A protein surface that mixes lysines and arginines with exposed hydrophobic side chains poses an awkward chemical problem. A binder has to cover the greasy parts without stranding the charges beside them, and loops on the surface add backbone groups that need partners too. Such is the site considered here, on Hcp, a protein secreted by the type VI secretion system, from Aquiflexum.

The target sequence, which may be one domain of the protein: MAKFSDSALLKTKTRGMIYIDLFSGYGQPSTTQIVMKNIQGQEELLMSFDGNVTHHELGSARKLKYNKLEIRTTIHDVHDNPIEKIDMSLSIKVFDLDASEVETNFSMKTIGMGTILYSDFHITIM

The starting design, a 70-residue minibinder: SNEEIIEKIEDNMAYLAQIREEIIEELAKVENDDEDDEDDLDEDEVEELKQLLTKIGKLLEQLVEQLIKL

This is the structural model for those sequences.
């Protein structure tokens, strides 16, 4: 299992709307869970989805502001040839259209079938 | 382990300090009488931020007490 983590601070406007773009670059199956954590440490599963998304709405800045988001993505390599090296990649962008954006990207080469990539992207909404 | 607990407490304190600084900055904008930004806070939102500052202060005190007991 390959593991990647990153973190960012997203500045928002009070009346903004927060979106996510998530893209696995080589067609591998993916699963994403987004958890929101407030200042008291209470966690809420905000949403989950499979595959790529574009301009997927996370919620209003008013709802999300001052919380932490944890974006947990798992990507599976489904190749059946253990000798072949293949690419895996993940691009995540979270943004307020009229204010700011944050982004993480990574890529790797995998060897054979069954490689799992786990990504954990933490964002403090400000 | 104590090391893991300490790291978790310190991470939470850093997060709370960042939020506190942002709230103080936002409240300072209200006092500067900046009326040309349609994203300005209303009276209820200002009061909510002031209450949030108080809550953050208490949470930080609790985290400091936890560190001292370790």
């Amino acid at each position: 299992m390959a593991k990647f983590s990153d973190s960012a601070l997203l500045k928002t406007k009070t009346r903004g709307m927060i979106y996510i773009d998530l893209f696995s670059g080589y067609g591998q199956p993916s699963t994403t869970q987004i958890v929101m954590k407030n200042i008291q440490g209470q966690e809420e599963l905000l949403m989950s989805f499979d595959g790529n998304v574009t301009h997927h709405e996370l919620g209003s800045a008013r709802k999300l502001k001052y919380n932490k988001l944890e974006i947990r993505t798992t990507i599976h390599d489904v190749h059946d040839n253990p000798i072949e090296k293949i690419d895996m990649s993940l691009s995540i962008k979270v943004f307020d259209l009229d204010a700011s954006e944050v982004e993480t990207n990574f890529s790797m080469k995998t060897i054979g079938m069954g490689t799992i990539l786990y990504s954990d992207f933490h964002i403090t909404i400000m | 382990s104590n090391e893991e607990i300490i790291e978790k407490i310190e991470d939470n304190m850093a997060y709370l300090a960042q939020i506190r600084e942002e709230i103080i900055e936002e409240l300072a904008k209200v006092e500067n009488d900046d009326e040309d930004d349609e994203d300005d806070l209303d009276e209820d939102e200002v009061e909510e931020l002031k209450q949030l500052l108080t809550k953050i202060g208490k949470l930080l005190e609790q985290l400091v007490e936890q560190l001292i007991k370790l």

The structures and the effects on binding all come from a prediction model, so they are presumably sensible guesses, but none has been measured.

The binder approaches with two helices and an acidic loop. Its helices lie against the target's Ile39 and Tyr66, while its loop runs along target residues Lys13 to Arg15. Each mutant is compared with the parent sequence, meaning the best design so far.

The first mutant combines E22K, D40Q and L41Y. The binder's Glu22, in the first helix, forms a salt bridge with target Lys11 and rests on Met126. In the binder's loop, Asp40 hydrogen bonds through its backbone to target Arg15, and Leu41 leans on target Thr14. Predicted binding is weaker. Lys22 lies against the target's Tyr66 and Met126, Gln40 keeps the backbone bond, and Tyr41 hydrogen bonds to Thr14. Reversing the charge near Lys11 is a plausible cost, though the mutations are not separated.

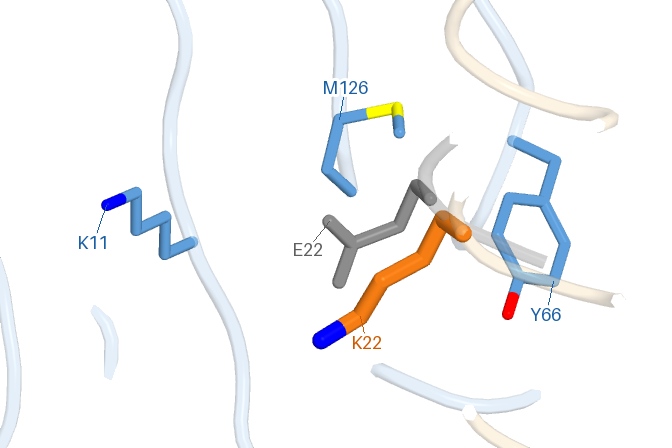
E22K beside Lys11, Tyr66 and Met126, with the old side chain in gray, the new one in orange and target residues in blue. Dashes in these pictures mark polar contacts in a single prediction; the text goes by what most predictions agree on, which may be fewer bonds.

L41M alone replaces the leucine on target Thr14 with a more flexible side chain. Predicted binding is essentially unchanged. Met41 only grazes Thr14, while the binder's Asp39 gains a hydrogen bond to that threonine, suggesting that the loop can trade one contact for another.

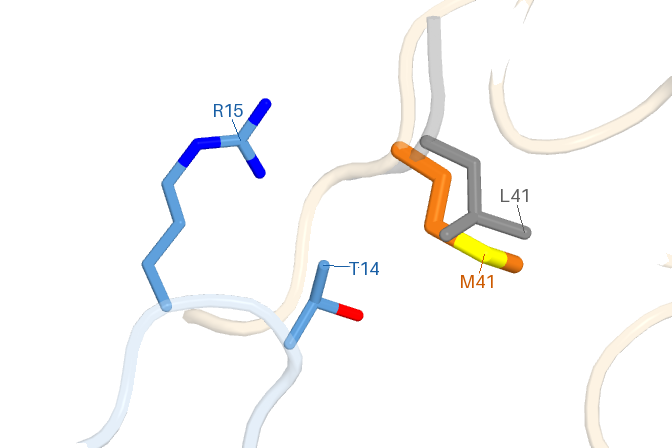
L41M near target Thr14 and Arg15.

Next come N12Q, D40Q and I68A. The binder's Asn12 brushes target Lys37, Asp40 has its backbone bond to Arg15, and the binder's Ile68 makes no lasting contact. The predicted effect is neutral. Gln12 and the binder's Tyr15 both gain hydrogen bonds to the backbone of target Ile39, but Gln40 slips away from Arg15, so gains and losses may cancel.

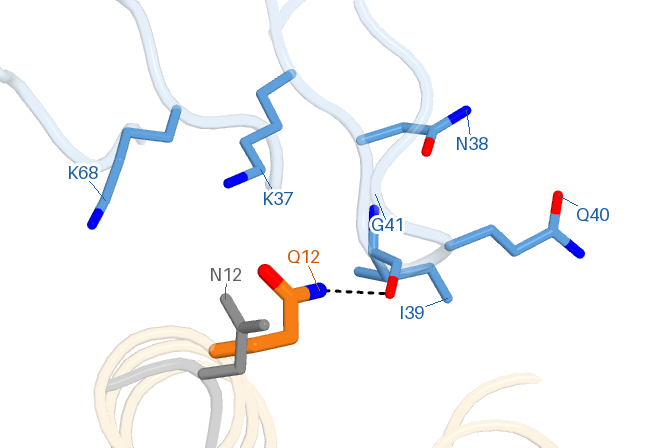
N12Q with target Lys37 through Gly41 and Lys68.

Another mutant carries N2R, I19V and E22Y, all in the first helix. Asn2 is clear of the target, Ile19 sits on target Tyr66, and Glu22 pairs with Lys11. Predicted binding holds steady. Arg2 stays out of the interface, while Val19 and Tyr22 each contact the target's Tyr66 and Met126. That added packing may make up for the missing salt bridge.

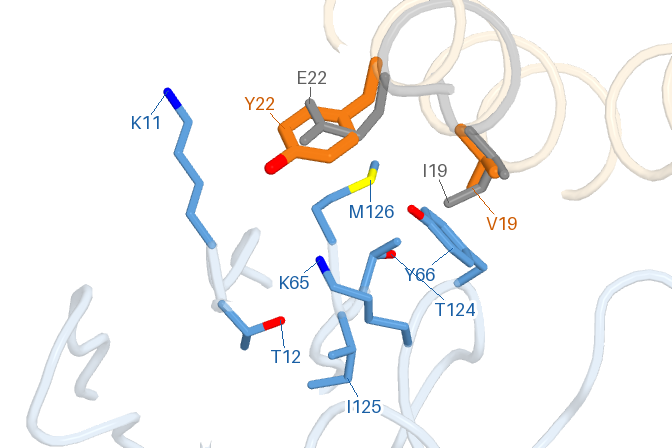
E22Y and I19V among target residues including Lys11, Tyr66 and Met126.

E26R, E45L and E48F replace three glutamates. Glu45, in the second helix, forms a salt bridge with target Arg15, while Glu26 and Glu48 just reach the target's Tyr66 and Arg62, respectively. The combination is predicted to diminish binding sharply, and no reliable complex emerges. Stripping so much negative charge from a binder facing a basic surface is a likely cause.

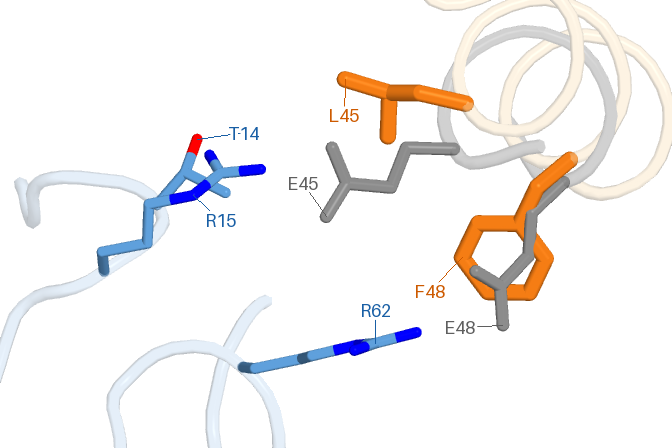
E45L and E48F near target Thr14, Arg15 and Arg62, with the mutant laid onto the parent's pose.

D39M changes a loop aspartate that nestles against the target's Lys13 and Thr14 and hydrogen bonds to the backbone of Thr14 and Arg15. The predicted effect is negative. Met39 hardly meets Thr14, and the binder's Asp40 and Leu41 lose their contacts too. Methionine cannot match a carboxylate's hydrogen bonding, which probably holds this stretch against the target.

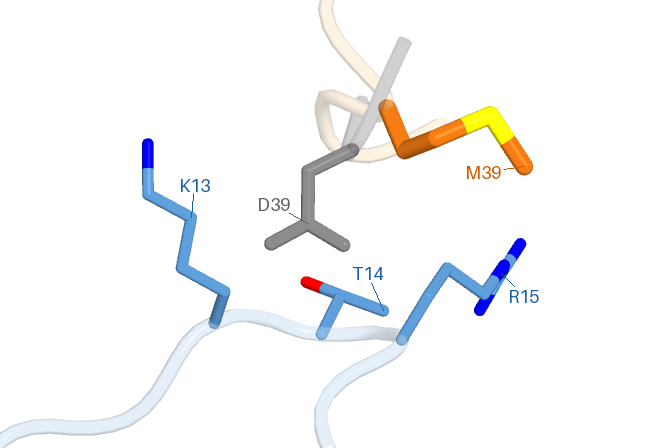
D39M alongside target Lys13, Thr14 and Arg15.

In the mutant with L16Q, E22P and E45H, the old residues are a leucine on target Ile39 and the glutamates paired with Lys11 and Arg15. Predicted binding is far weaker, with no dependable placement of the binder. Each mutation is suspect: glutamine is polar, proline disrupts helices, and histidine lacks the negative charge.

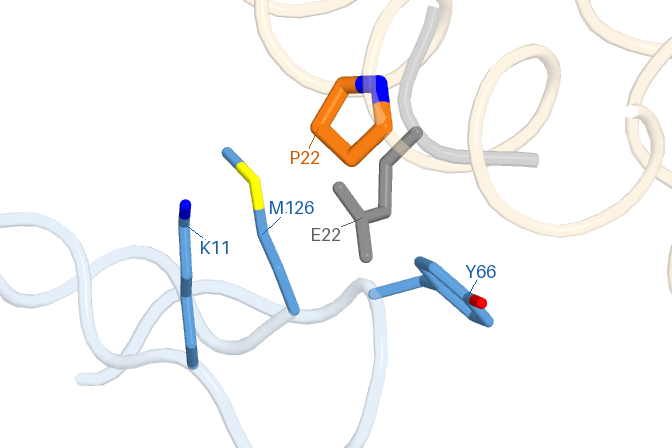
E22P near target Lys11, Tyr66 and Met126.

D39Q, L41Y and L52F alter the aspartate along the target's loop, the leucine on Thr14, and a second-helix leucine touching the target's Ile39 and Tyr66. The predicted effect is strongly negative. Yet Gln39 hydrogen bonds to the target's Thr12 and Thr14, and Phe52 keeps the leucine's partners, although Tyr41 only skims the surface. These contacts do not explain so large a drop.

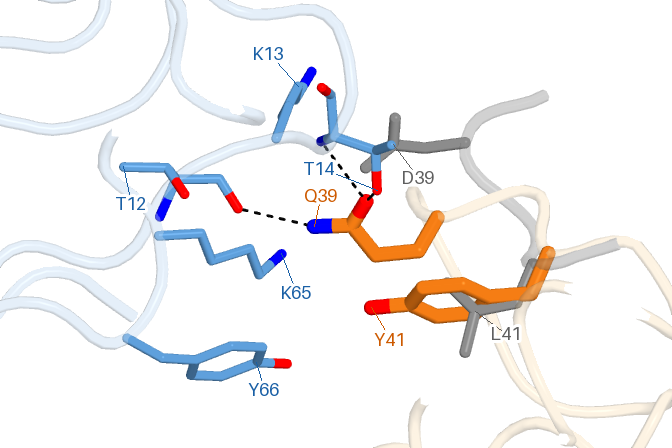
D39Q and L41Y with target Thr12 to Thr14, Lys65 and Tyr66, with the old binder laid onto the new pose.

E26K, E45D and L52A act on the glutamate at the edge of target Tyr66, the partner of Arg15, and the leucine spanning Ile39 and Tyr66. Together they are predicted to diminish binding greatly, leaving no trustworthy pose. Aspartate keeps the charge but may be too short, though the added lysine or the lost hydrophobic bulk could equally be responsible.

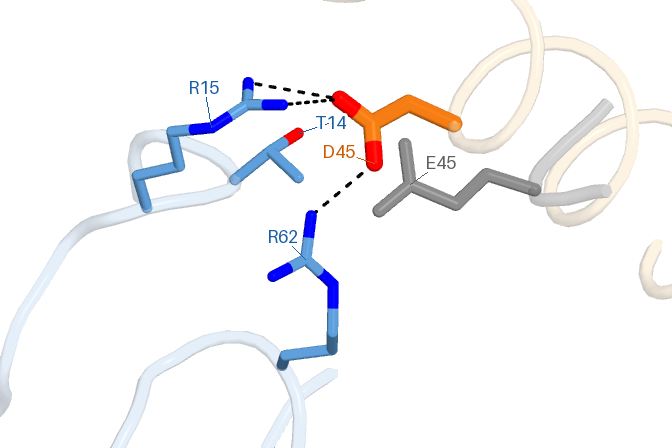
E45D near target Thr14, Arg15 and Arg62.

I23G removes a first-helix side chain that rests on target Tyr66. This is predicted to boost binding, and the mutant becomes the parent sequence. Gly23 itself only grazes target Met126, and the binder's loop loses some bonds to Arg15. However, the binder's Tyr15 gains hydrogen bonds to the backbone of the target's Lys37 and Ile39 and settles against Asn38. Glycine usually destabilizes a helix, but here less bulk may let the helix seat better.

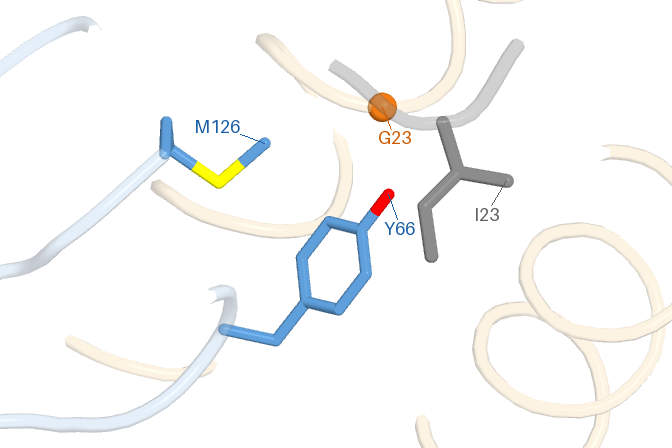
I23G beside target Tyr66 and Met126.

In this new parent, Glu45 forms salt bridges with both Arg15 and Arg62 of the target, and E45A trims it to a methyl group. Predicted binding is much weaker, and the model finds no convincing complex. With the mutation isolated, a carboxylate between these arginines looks central, consistent with the earlier mutants that changed it.

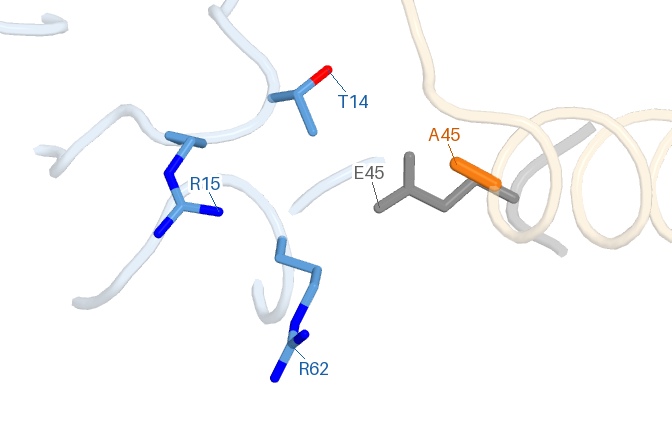
E45A with target Thr14, Arg15 and Arg62.

E22V replaces a glutamate that now touches the target's Leu9 as well as Met126 and Lys11. The mutation is predicted to diminish binding. Val22 retains only Met126, and the binder's Gln18 loses its hold on target Thr124. Valine probably offers neither the charge of glutamate nor the reach of tyrosine.

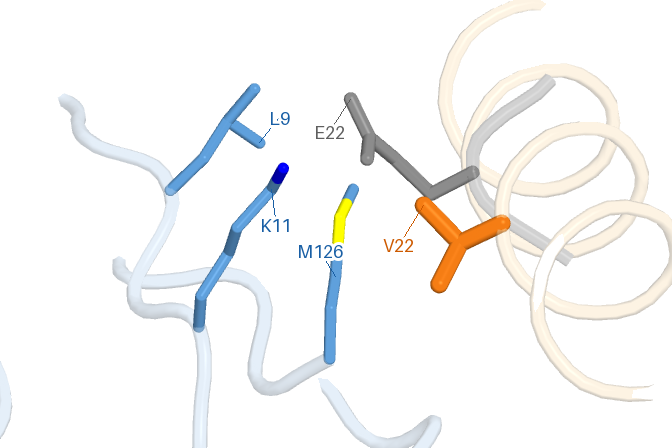
E22V near target Leu9, Lys11 and Met126.

I19L, E26D and L41K follow. Ile19 lies on the target's Tyr66 and Met126, Glu26 now pairs with target Lys65, and Leu41 lightly touches Thr14, Lys65 and Tyr66. Predicted binding is weaker. Leu19 adds contact with target Thr124 and Asp26 switches to Lys11, but Lys41 ends up near Lys65, and the binder's Asp42 and Glu45 lose their salt bridges to Arg15. Repulsion and lost charge pairing may outweigh the packing.

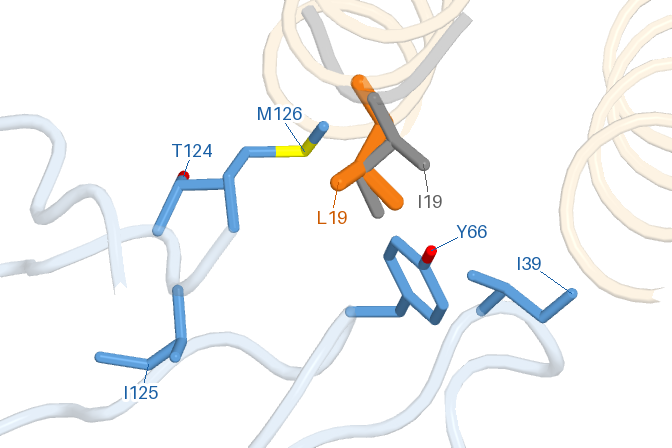
I19L among target Ile39, Tyr66 and Thr124 to Met126.

E22D, E26K and L59I change the partners of the target's Lys11, Lys65 and Ile39, respectively. The predicted effect is heavily negative, and the binder has no credible pose. A lysine facing Lys65 would turn attraction into repulsion, although the shorter acid and the reshaped hydrophobic side chain may also contribute.

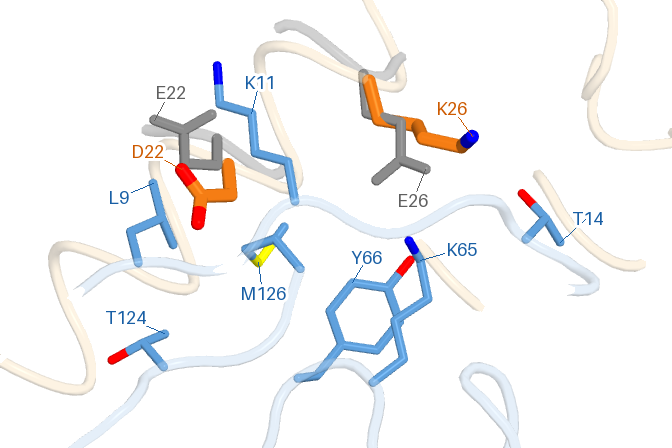
E22D and E26K near target residues including Lys11, Lys65 and Tyr66, with the mutant laid onto the parent's pose.

I19V, E22Y and E26D revisit the isoleucine on target Tyr66 and Met126 and the glutamates paired with Lys11 and Lys65. Predicted binding stays about level. Val19 keeps its partners, Tyr22 spreads across the target's Leu9, Lys11 and Met126, and Asp26 holds Lys65 while hydrogen bonding to Tyr66. Again, a broad aromatic side chain seems able to stand in for Glu22.

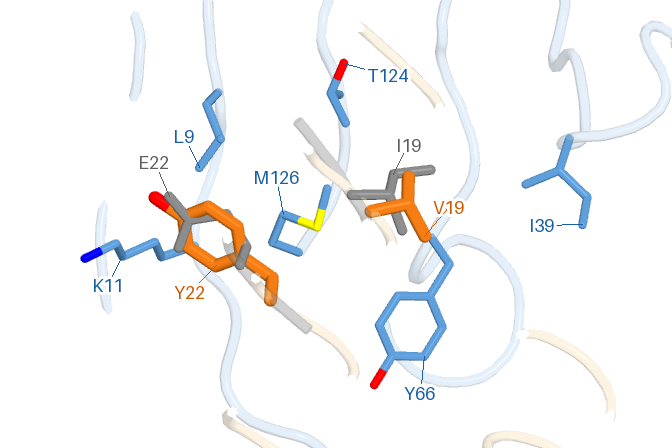
E22Y and I19V with target residues including Leu9, Lys11, Tyr66 and Met126.

D40Q by itself changes a loop residue that now only brushes the target's Thr14 and Arg15. It makes no appreciable difference to predicted binding. The binder's Gln40 hydrogen bonds to Arg15 through its backbone, so the side chain likely matters little.

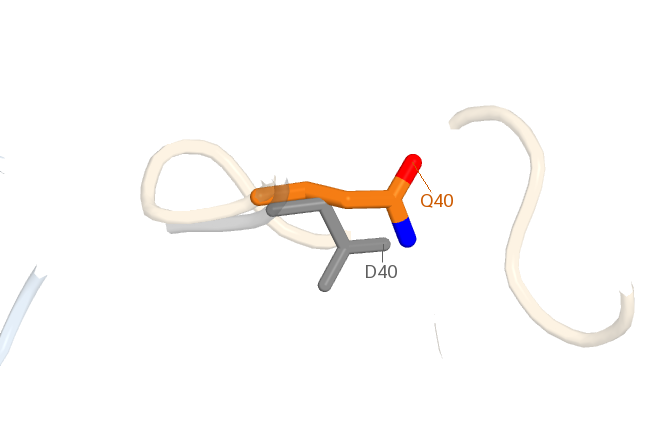
D40Q, with no target residue close enough to draw.

Another mutant joins I19V, D40Q and L52V. Ile19 contacts the target's Tyr66 and Met126, Asp40 sits at the fringe, and Leu52 touches the target's Ile39 and Tyr66. Predicted binding is stronger, and all three mutations enter the parent sequence. Val19 keeps its partners, the binder's Gln40 stays peripheral, Val52 touches only Tyr66, and Glu45 gains packing against target Arg62. Smaller side chains around Tyr66 may allow a closer fit, but neither valine is tested alone.

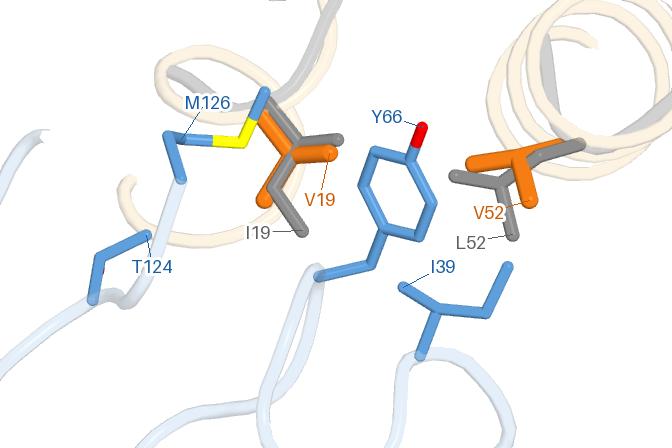
I19V and L52V with target Ile39, Tyr66, Thr124 and Met126.

Y15Q, D39Q and L59I come next. The binder's Tyr15 hydrogen bonds to the backbone of the target's Lys37, Ile39 and Tyr66, and is surrounded by Asn38, Asn67, Lys68 and Thr124. Asp39 follows the target's loop, and Leu59 touches target Ile39. Predicted binding is far weaker. Gln15 keeps only Lys37 and Lys68, Gln39 moves to the backbone of target Ala99, and Ile59 stays on Ile39. The salt bridges to Lys11 and Lys65 also vanish. Losing the aromatic ring and displacing the loop could both contribute.

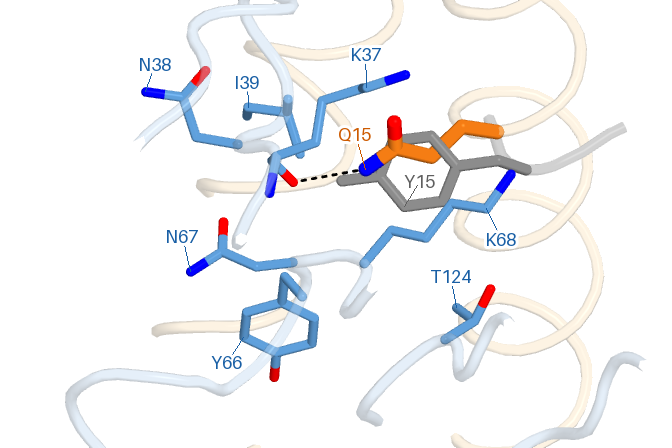
Y15Q among target Lys37 to Ile39, Tyr66 to Lys68 and Thr124.

L16F, Q18S and E22L alter the first helix, where Leu16 rests on target Ile39, Gln18 touches target Leu9 and hydrogen bonds to Thr124, and Glu22 pairs with Lys11. The set is predicted to diminish binding severely, with no well-defined complex. Crowding by phenylalanine, the shorter reach of serine and the lost charge are all possible causes.

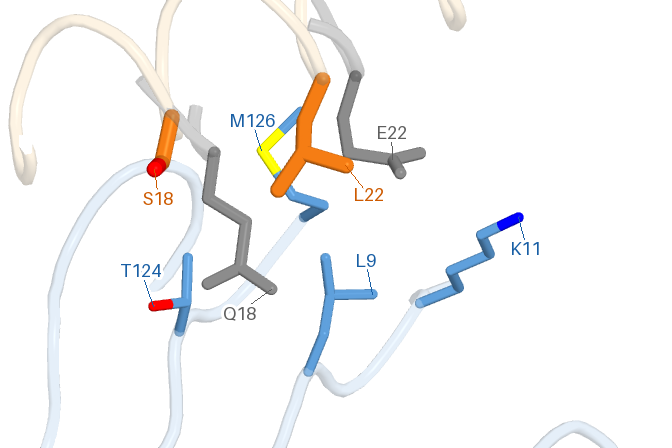
E22L and Q18S near target Leu9, Lys11, Thr124 and Met126.

The best design overall carries I19V, I23G, D40Q and L52V. Its interface is modelled with confidence, and its predicted binding is stronger than that of the starting design.

Its sequence: SNEEIIEKIEDNMAYLAQVREEGIEELAKVENDDEDDEDQLDEDEVEELKQVLTKIGKLLEQLVEQLIKL

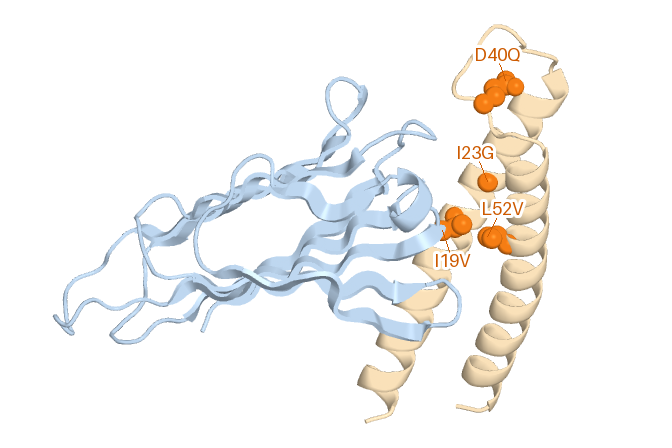
The whole final complex, with the target in pale blue, the binder in pale orange and side chains that differ from the start as orange spheres.

For this target, the predictions favor a hydrophobic center bordered by acids. The binder's Tyr15 combines ring packing with hydrogen bonds to the target backbone. Aliphatic residues at binder positions 16, 56 and 59 cover target Ile39, and those at 19, 49 and 52 cover Tyr66. Modest size seems to suit this region, with valines at 19 and 52 and glycine at 23.

Around that center, the predictions favor glutamate at binder position 45 for the target's Arg15 and Arg62, aspartate at 39 along the target's loop, an acid at 26 for Lys65, and Gln18 against Thr124. Position 22 suits glutamate, or tyrosine in the combinations tried, while position 40 tolerates glutamine and 41 tolerates methionine. They argue against replacing Glu45, against methionine at 39 or valine at 22, and, on the evidence of combined mutations, against putting positive charges at 22, 26 or 41, close to the target's lysines.